Side-chain changes in a minibinder against a serine aminopeptidase S33 domain-containing protein

The target is a serine aminopeptidase S33 domain-containing protein from the Cyanobacteriota/Melainabacteria group.

Target sequence: MIEKSAIVYIIDGAGGSGFTPLVLKRALTGEPYEVKHFRWGTGYMRIINDLTNRENLLAKSKQLTSEITKYKKFNPNRKIYIVAKSAGTAVALNALADLPENCVHRVILMSPAVSPSYPLLNSLRAVRHDVVSFCSAADLLFLHVGTSIFGTADGIRGVSAGLKGFTRPDDDALSKQYSKLHEVHWEPSMMKLLHFGDHSGNSMPLFVKKYIVPLLLNDELATENELVNERQ

Starting binder sequence: NEELKEEAKEMIEMFEEMLNDEDYSSEFEGDDDVSDLVISLASFFLPDSDSDDAKKLTKIIKKYPGKINPSQFIPFLKLIFLIKKLN

Here is the predicted structure of the unmutated complex.
């Protein structure tokens, strides 16, 4: 009987495939981690609706805030992690902006489908350790074409933060909070993990085991640089 | 190379679990055209005699016709070519 030490909230993309939550559940089997797949979309046939339905997205963000707040109240010593993918990153970032300072331990963003100009300040304030964002300039089908035509999940037409990363402010005071934001850009060496820079790459089991799981376990790796050193 | 062998087995197990599980399949609608394309690609690149993994994958995708959704297409394609490369 092992007492849980943490919870991982997983927010999949629009229309979600179930692949990402399953990979993470299997990879965390045997760890004292509770895994919670937070469902927010309306089904696969509704991918376009999920990307354009801002009312539903905002309502689900408020629901996530409420669930995390309640969890923290009843489990104040447990670490809270969020892993969000694609349009699910908008749900997670909106929810974080309404959470107390340092409420969540670490956030992992996989191919964020929000604009590079998404205002991260309040979301970053809610995170104790850091936000690690995985992005790829090669993710052209979904993060460039889709967001240019239908807009990002935060409603701005153009490329997404999952393609180009987030825009950092010039203001020194705001820049200090952005020190919690670490960006991992796809590179060709990741192809050996079946990550070809494509939208599914961050969810491939081998990539998850080598890049994502260490960030959740904390005892093994603390920064992007430590993850890169495993490659040598 | 050992890691890639484990990856292939892991993905086969995951796809079987996803396609067989009513809770997962009720959340994710399949697509007939995508499923037919995956079946065709697997039949062309992975004849039943190539390996146990090829036989298992082919059996799984044929057992669940129409259950593969478009977001699973690229992972299935990666798995087909991985099994082919390993054999």
């Amino acid at each position: 009987m092992i007492e849980k030490s943490a919870i991982v909230y997983i927010i999949d993309g629009a229309g979600g495939s179930g692949f990402t939550p399953l990979v993470l559940k299997r990879a965390l089997t045997g760890e004292p981690y509770e895994v919670k797949h937070f469902r927010w979309g309306t089904g696969y046939m509704r991918i376009i609706n999920d990307l354009t339905n801002r009312e539903n997205l905002l309502a689900k963000s408020k629901q996530l805030t409420s669930e995390i707040t309640k969890y923290k109240k009843f489990n104040p010593n447990r670490k809270i992690y969020i892993v969000a993918k694609s349009a699910g990153t908008a749900v997670a970032l909106n929810a974080l902006a309404d959470l107390p300072e340092n409420c969540v331990h670490r956030v992992i963003l996989m191919s964020p489908a929000v604009s590079p100009s998404y205002p991260l300040l309040n979301s970053l304030r809610a995170v104790r350790h850091d936000v690690v964002s995985f992005c790829s300039a090669a993710d052209l089908l979904f993060l460039h074409v889709g967001t240019s035509i239908f807009g990002t999940a935060d409603g701005i037409r153009g490329v997404s933060a999952g393609l180009k990363g987030f825009t950092r402010p010039d203001d020194d005071a705001l820049s200090k909070q952005y020190s919690k934001l670490h960006e991992v850009h796809w590179e060709p060496s990741m192809m050996k993990l079946l990550h070809f820079g494509d939208h599914s790459g961050n969810s491939m089991p081998l990539f998850v085991k080598k890049y994502i799981v260490p960030l959740l376990l904390n005892d093994e790796l603390a920064t992007e640089n430590e993850l890169v050193n495993e490659r040598q | 190379n050992e890691e890639l062998k484990e990856e292939a087995k892991e993905m086969i197990e995951m796809f079987e679990e996803m396609l067989n599980d009513e809770d997962y399949s009720s959340e994710f609608e399949g697509d007939d055209d995508v499923s037919d394309l995956v079946i065709s690609l697997a039949s062309f690149f992975l004849p039943d005699s190539d390996s146990d993994d090829a036989k298992k994958l082919t059996k799984i995708i044929k057992k669940y016709p129409g259950k593969i959704n478009p977001s699973q297409f690229i992972p299935f394609l990666k798995l087909i070519f991985l099994i082919k490369k390993l054999n």

All structures and binding effects here are computed, not measured, and may be mistaken.

What does Phe28→Pro, in a loop of the binder, do to the starting design?

Prediction: The ranking is essentially unchanged. Phenylalanine lies against the target's Gly16, Ser17 and Gly18, while proline keeps Gly16 and Ser17 and trades Gly18 for Tyr44. A large aromatic ring seems unnecessary here. The starting design remains the baseline, the best design so far.

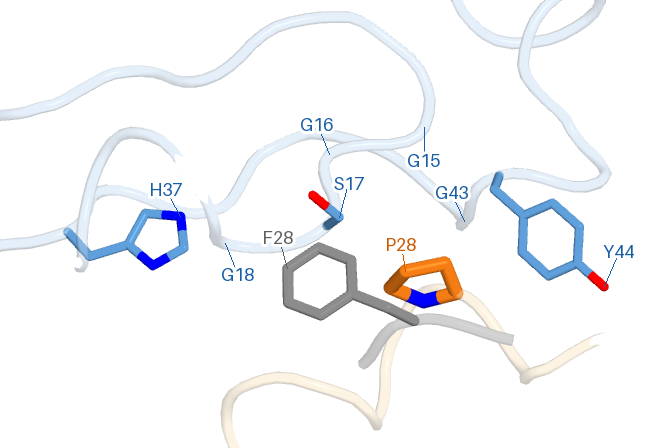
Phe28→Pro beside target Gly16, Ser17, Gly18 and Tyr44, with the old side chain gray, the new one orange and the target's residues blue. These views use one predicted model apiece and draw its polar contacts as dashes; the text follows the consensus of the predictions, so the two can differ.

How does Glu29→Asp, in the same binder loop, compare?

Prediction: The modelled interface improves. Glutamate rests against the target's Tyr44 and Met45, whereas the shorter aspartate has no persistent partner, and binder Phe28 also loses target Gly16 and Ser17. These losses do not explain the gain. Asp29 joins the baseline.

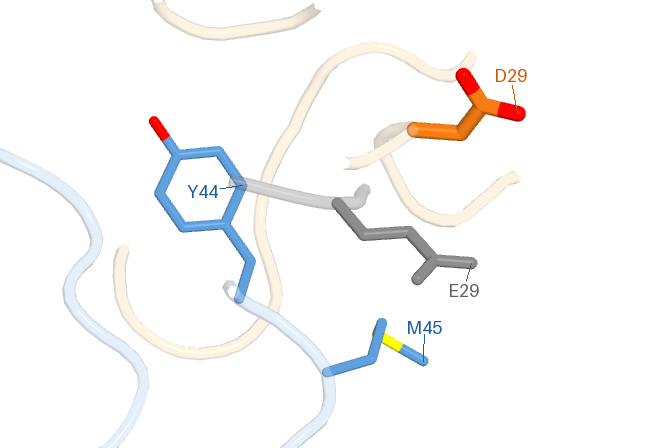
Glu29→Asp with target Tyr44 and Met45.

What follows from Phe15→Leu/Glu17→Gln/Phe28→Leu/Asn69→Phe in the binder?

Prediction: This candidate ranks lower. In the first helix, Leu15 still meets target Phe19, but Gln17 offers target Arg26 a hydrogen bond in place of a salt bridge. In the loops, Leu28 stays unengaged and Phe69 gains target Ser17 and Tyr44. Losing the charge pair may be costly, though the changes cannot be separated. The baseline stands.

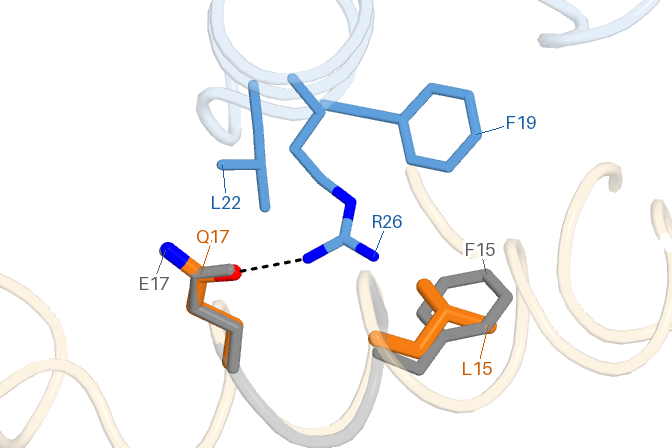
Glu17→Gln and Phe15→Leu with target Phe19, Leu22 and Arg26.

What is the effect of Ile74→Arg in the binder's fifth helix?

Prediction: The change is expected to be harmful. Both side chains only graze the target's Asp198 and Ser200, so arginine forms no salt bridge despite the nearby acid. Binder Glu10 meanwhile gains target Lys209 and loses Pro205. The contacts give no clear cause, and Ile74 stays.

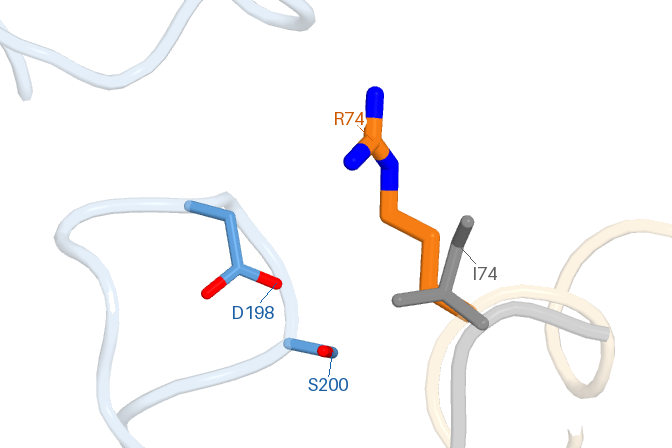
Ile74→Arg near target Asp198 and Ser200.

How does the binder fare with Glu13→Ser/Phe15→Trp/Glu17→Ala/Tyr24→Phe?

Prediction: It falls far behind in the prediction. Binder Glu13 and Glu17 both form salt bridges with target Arg26; serine leaves only a hydrogen bond, and alanine hardly reaches the arginine and lets go of target Leu22. Trp15 keeps target Phe19, and Phe24, in the second helix, adds Leu22 to its Gly18 contact. Stripping acids from around Arg26 is a plausible cause, although the aromatic changes could contribute. None is kept.

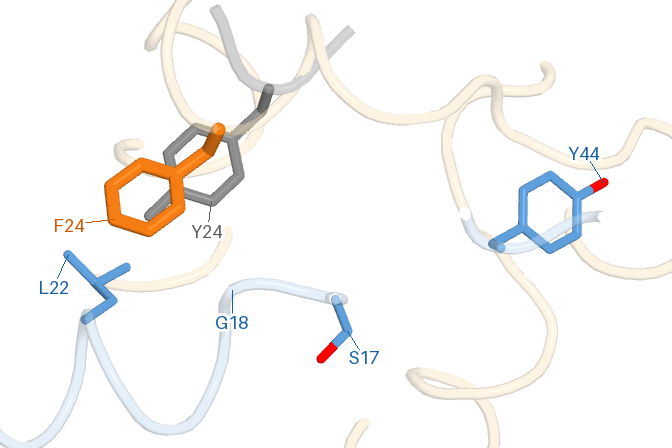
Tyr24→Phe with target Ser17, Gly18, Leu22 and Tyr44.

Where does Glu13→Ser/Glu17→Ile/Asp31→Trp/Lys78→Met place the binder?

Prediction: The modelled interface deteriorates sharply. The salt bridges from positions 13 and 17 to target Arg26 vanish again. Binder Lys78, in the fifth helix, pairs with target Asp198, hydrogen-bonds to Ser200 and the Leu194 backbone, and lies along Phe196 and Met204; methionine retains only Phe196. New loop contacts from Trp31 to target Tyr44 and Met45 do not rescue the candidate. Either set of polar losses could be responsible, and the baseline holds.

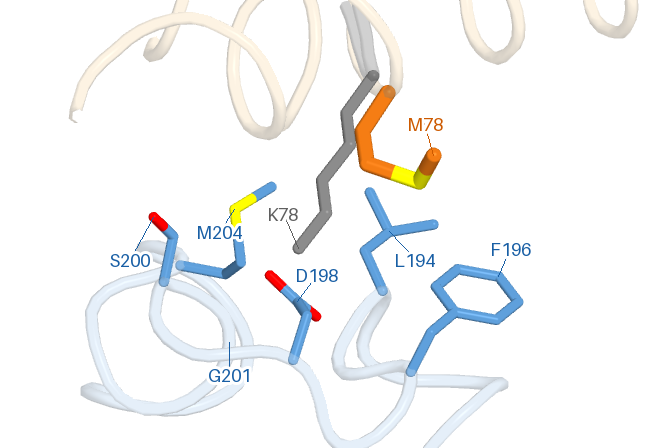
Lys78→Met with target Leu194, Phe196, Asp198, Ser200 and Met204.

What happens with Met14→Leu in the binder's first helix?

Prediction: The change appears harmless, with no gain either. Leucine covers the same target residues as methionine: Phe19, Leu22, Val23 and Arg26. This largely nonpolar patch seems to accept either side chain, and Met14 remains for now.

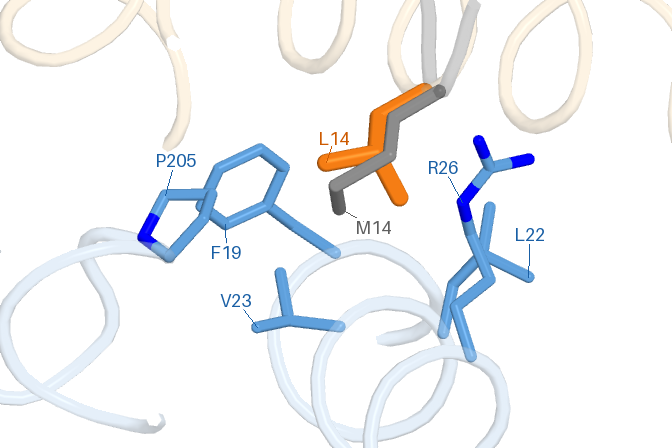
Met14→Leu against target Phe19, Leu22, Val23 and Arg26.

How does Gln72→Leu in the binder's fifth helix rank?

Prediction: It is about level with the baseline. Glutamine just brushes target Ser17, while leucine settles against Ser17 and Phe19, and binder Phe28 regains target Gly16, Ser17 and Gly18. Extra contact does not by itself raise the ranking, and the change is not adopted.

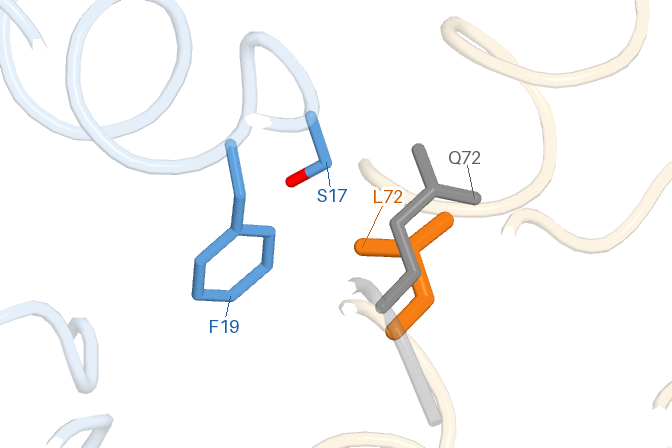
Gln72→Leu with target Ser17 and Phe19.

What comes of Glu7→Met/Met18→Leu/Phe28→Val/Gln72→Leu in the binder?

Prediction: The candidate outperforms the baseline in silico. In the first helix, Met7 gives up glutamate's hydrogen bond to the target's Leu206 backbone, but keeps Leu194, Pro205 and Leu206 and adds Met204. Leu18 holds target Gly18 and Phe19 while losing Leu22, Val28 reaches target Ser17, and Leu72 again meets Ser17 and Phe19.

Methionine plausibly suits its greasy surroundings better than a charged side chain does. Still, only Leu72 has been tested alone, without benefit, so no single change earns the credit. All four enter the baseline.

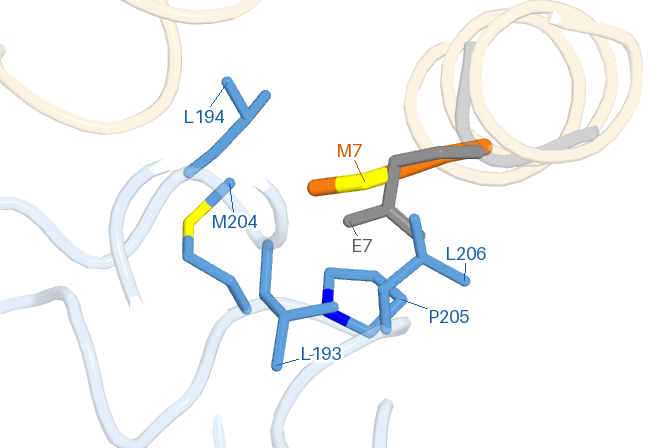
Glu7→Met with target Leu194, Met204, Pro205 and Leu206.

What does Leu72→Val do to this binder?

Prediction: It underperforms in silico. Valine keeps target Phe19 but loses Ser17. Elsewhere, binder Leu18 loses Phe19, and the salt bridges from binder Glu10 to target Arg26 and binder Glu27 to target Arg39 disappear. Glutamine did as well as leucine earlier with little contact, so the trouble may be valine's short, branched shape disturbing the helix or its seating. Leu72 stays.

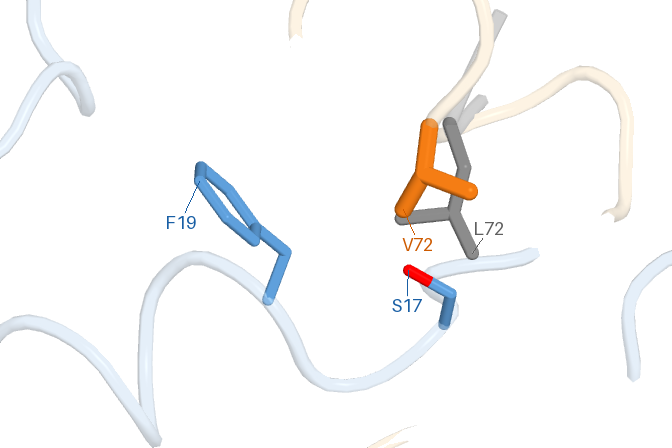
Leu72→Val with target Ser17 and Phe19.

What is the result of the binder change Lys78→Met on its own?

Prediction: The candidate ranks far lower. Methionine preserves the nonpolar contacts with target Phe196 and Met204, but cannot replace the salt bridge to Asp198 or the hydrogen bonds to Ser200 and the Leu194 backbone. With the change isolated, lysine's charged tip looks essential, and its loss may account for much of the earlier drop involving Met78. Lys78 is retained.

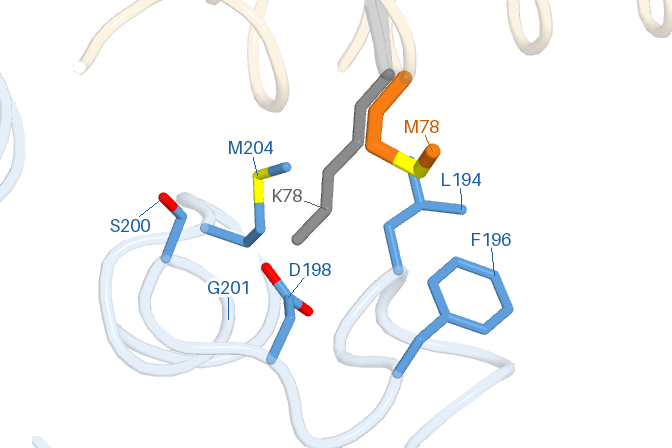
Lys78→Met amid target Leu194, Phe196, Asp198, Ser200 and Met204.

How does the binder respond to Glu3→Asp/Glu10→Ala/Asp23→Glu/Leu82→Val?

Prediction: Together the changes are expected to be harmless. In the first helix, Asp3 loses the salt bridge to target Lys210, and Ala10 loses those to Arg26 and Lys209. Glu23 keeps the pairing with target Arg39 and lies more closely against it, while Val82 makes firmer contact with target Leu194. The lost bridges may be dispensable, or the gains may offset them. The baseline is unchanged.

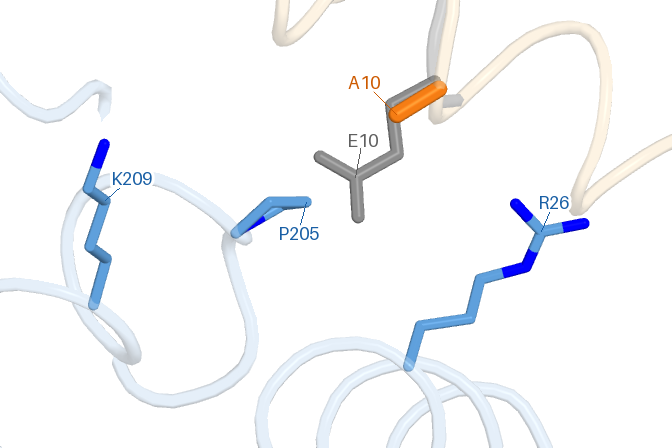
Glu10→Ala with target Arg26, Pro205 and Lys209.

What about Glu3→Leu/Glu27→Lys/Asp31→Gln/Asn69→Ala in the binder?

Prediction: The candidate comes out neither ahead nor behind. Leu3 keeps target Leu206 but drops the Lys210 salt bridge, and Lys27 leaves target Arg39 for Tyr44. In the loops, Gln31 moves from target Tyr44 to Met45, and Ala69 loses Tyr44. This edge of the interface seems able to rearrange at little net cost. Nothing is carried forward.

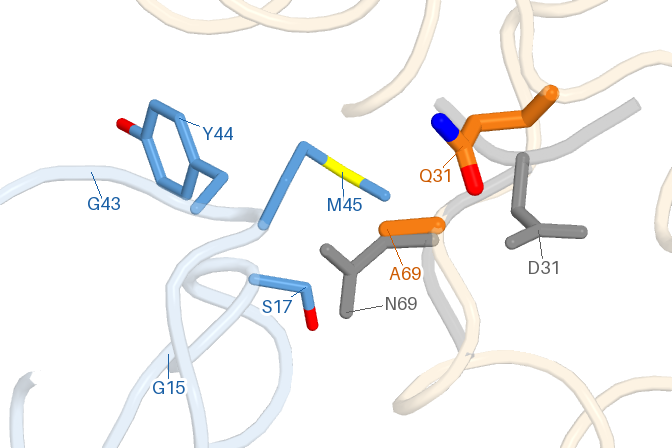
Asn69→Ala and Asp31→Gln near target Ser17, Tyr44 and Met45.

Where does Met14→Ile, in the binder's first helix, stand?

Prediction: The change is expected to be helpful. Isoleucine touches target Phe19, Leu22, Val23 and Arg26, just as methionine and leucine do, so the partners alone do not explain the gain. Since leucine made no difference earlier, isoleucine's branch close to the backbone may fit this patch more snugly. Ile14 joins the baseline.

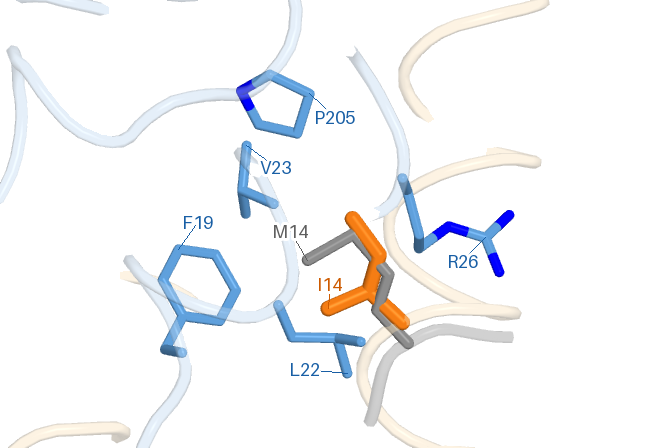
Met14→Ile against target Phe19, Leu22, Val23 and Arg26.

What follows from Pro70→Asp at the start of the binder's fifth helix?

Prediction: The modelled interface deteriorates. Neither residue holds a lasting contact with the target, so direct interactions offer no explanation. Proline's rigid ring may help set the start of the helix that carries binder Leu72 and Lys78. Pro70 stays.

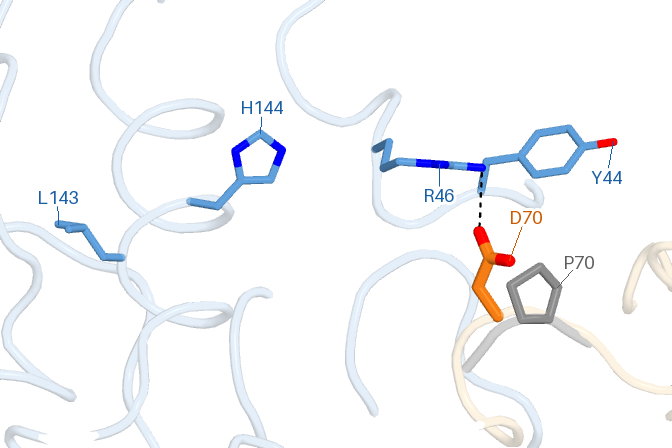
Pro70→Asp with target Tyr44, Arg46, Leu143 and His144.

How does Asp29→Glu in the binder's loop compare with the baseline?

Prediction: The two rank about equally. Aspartate in this baseline lies against target Tyr44, and glutamate reaches both Tyr44 and Met45. The earlier advantage of aspartate does not reappear, which suggests that it depends on the rest of the binder. Asp29 is kept.

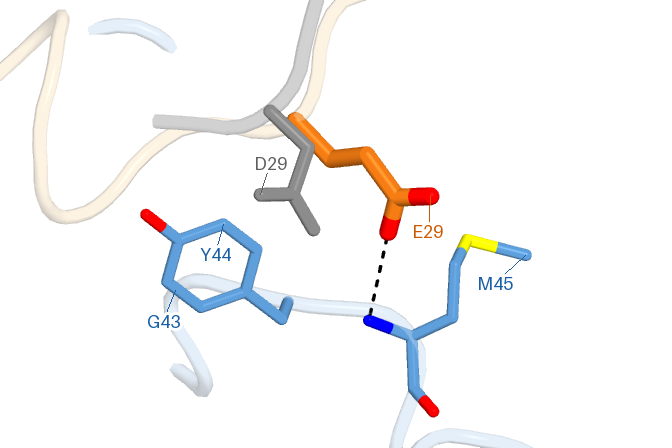
Asp29→Glu with target Gly43, Tyr44 and Met45.

The best design overall carries Glu7→Met/Met14→Ile/Met18→Leu/Phe28→Val/Glu29→Asp/Gln72→Leu. It ranks far higher than the starting design, and its interface is predicted with confidence.

Final binder sequence: NEELKEMAKEMIEIFEELLNDEDYSSEVDGDDDVSDLVISLASFFLPDSDSDDAKKLTKIIKKYPGKINPSLFIPFLKLIFLIKKLN

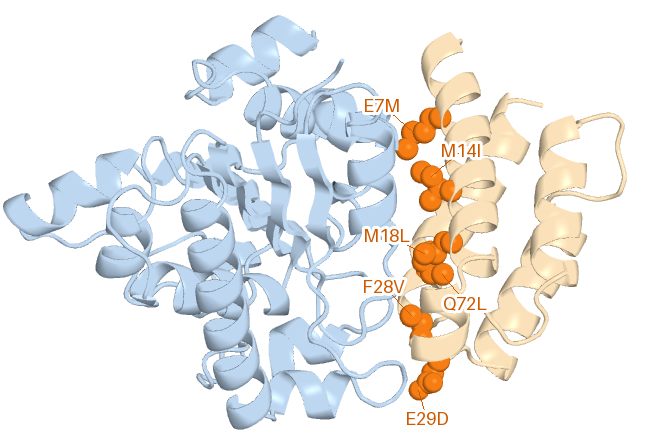
The whole final complex, with the target pale blue, the binder pale orange and the side chains that differ from the start as orange spheres.

Against this target, the predictions most clearly favor lysine at binder position 78, where its chain lies along target Phe196 and Met204 and its charged tip meets Asp198, Ser200 and the Leu194 backbone. They also favor a nonpolar face on the first helix. Isoleucine does best among the residues tried at 14, against target Phe19, Leu22 and Val23. Binder Phe15, Leu18, Leu72 and Pro75 surround target Phe19, while binder Met7 and Met11 cover target Met204 and Pro205, although the support for Met7 and Leu18 comes only from a combined change.

Acids at binder positions 13 and 17, facing target Arg26, look worth keeping: every candidate that removes one ranks lower, though always alongside other changes. The salt bridges from binder positions 3, 10 and 27 appear more negotiable, as do the loop residues near target Tyr44. The predictions argue against methionine at binder position 78, valine at 72, arginine at 74 and aspartate at 70, and against assuming that more contact means a better design.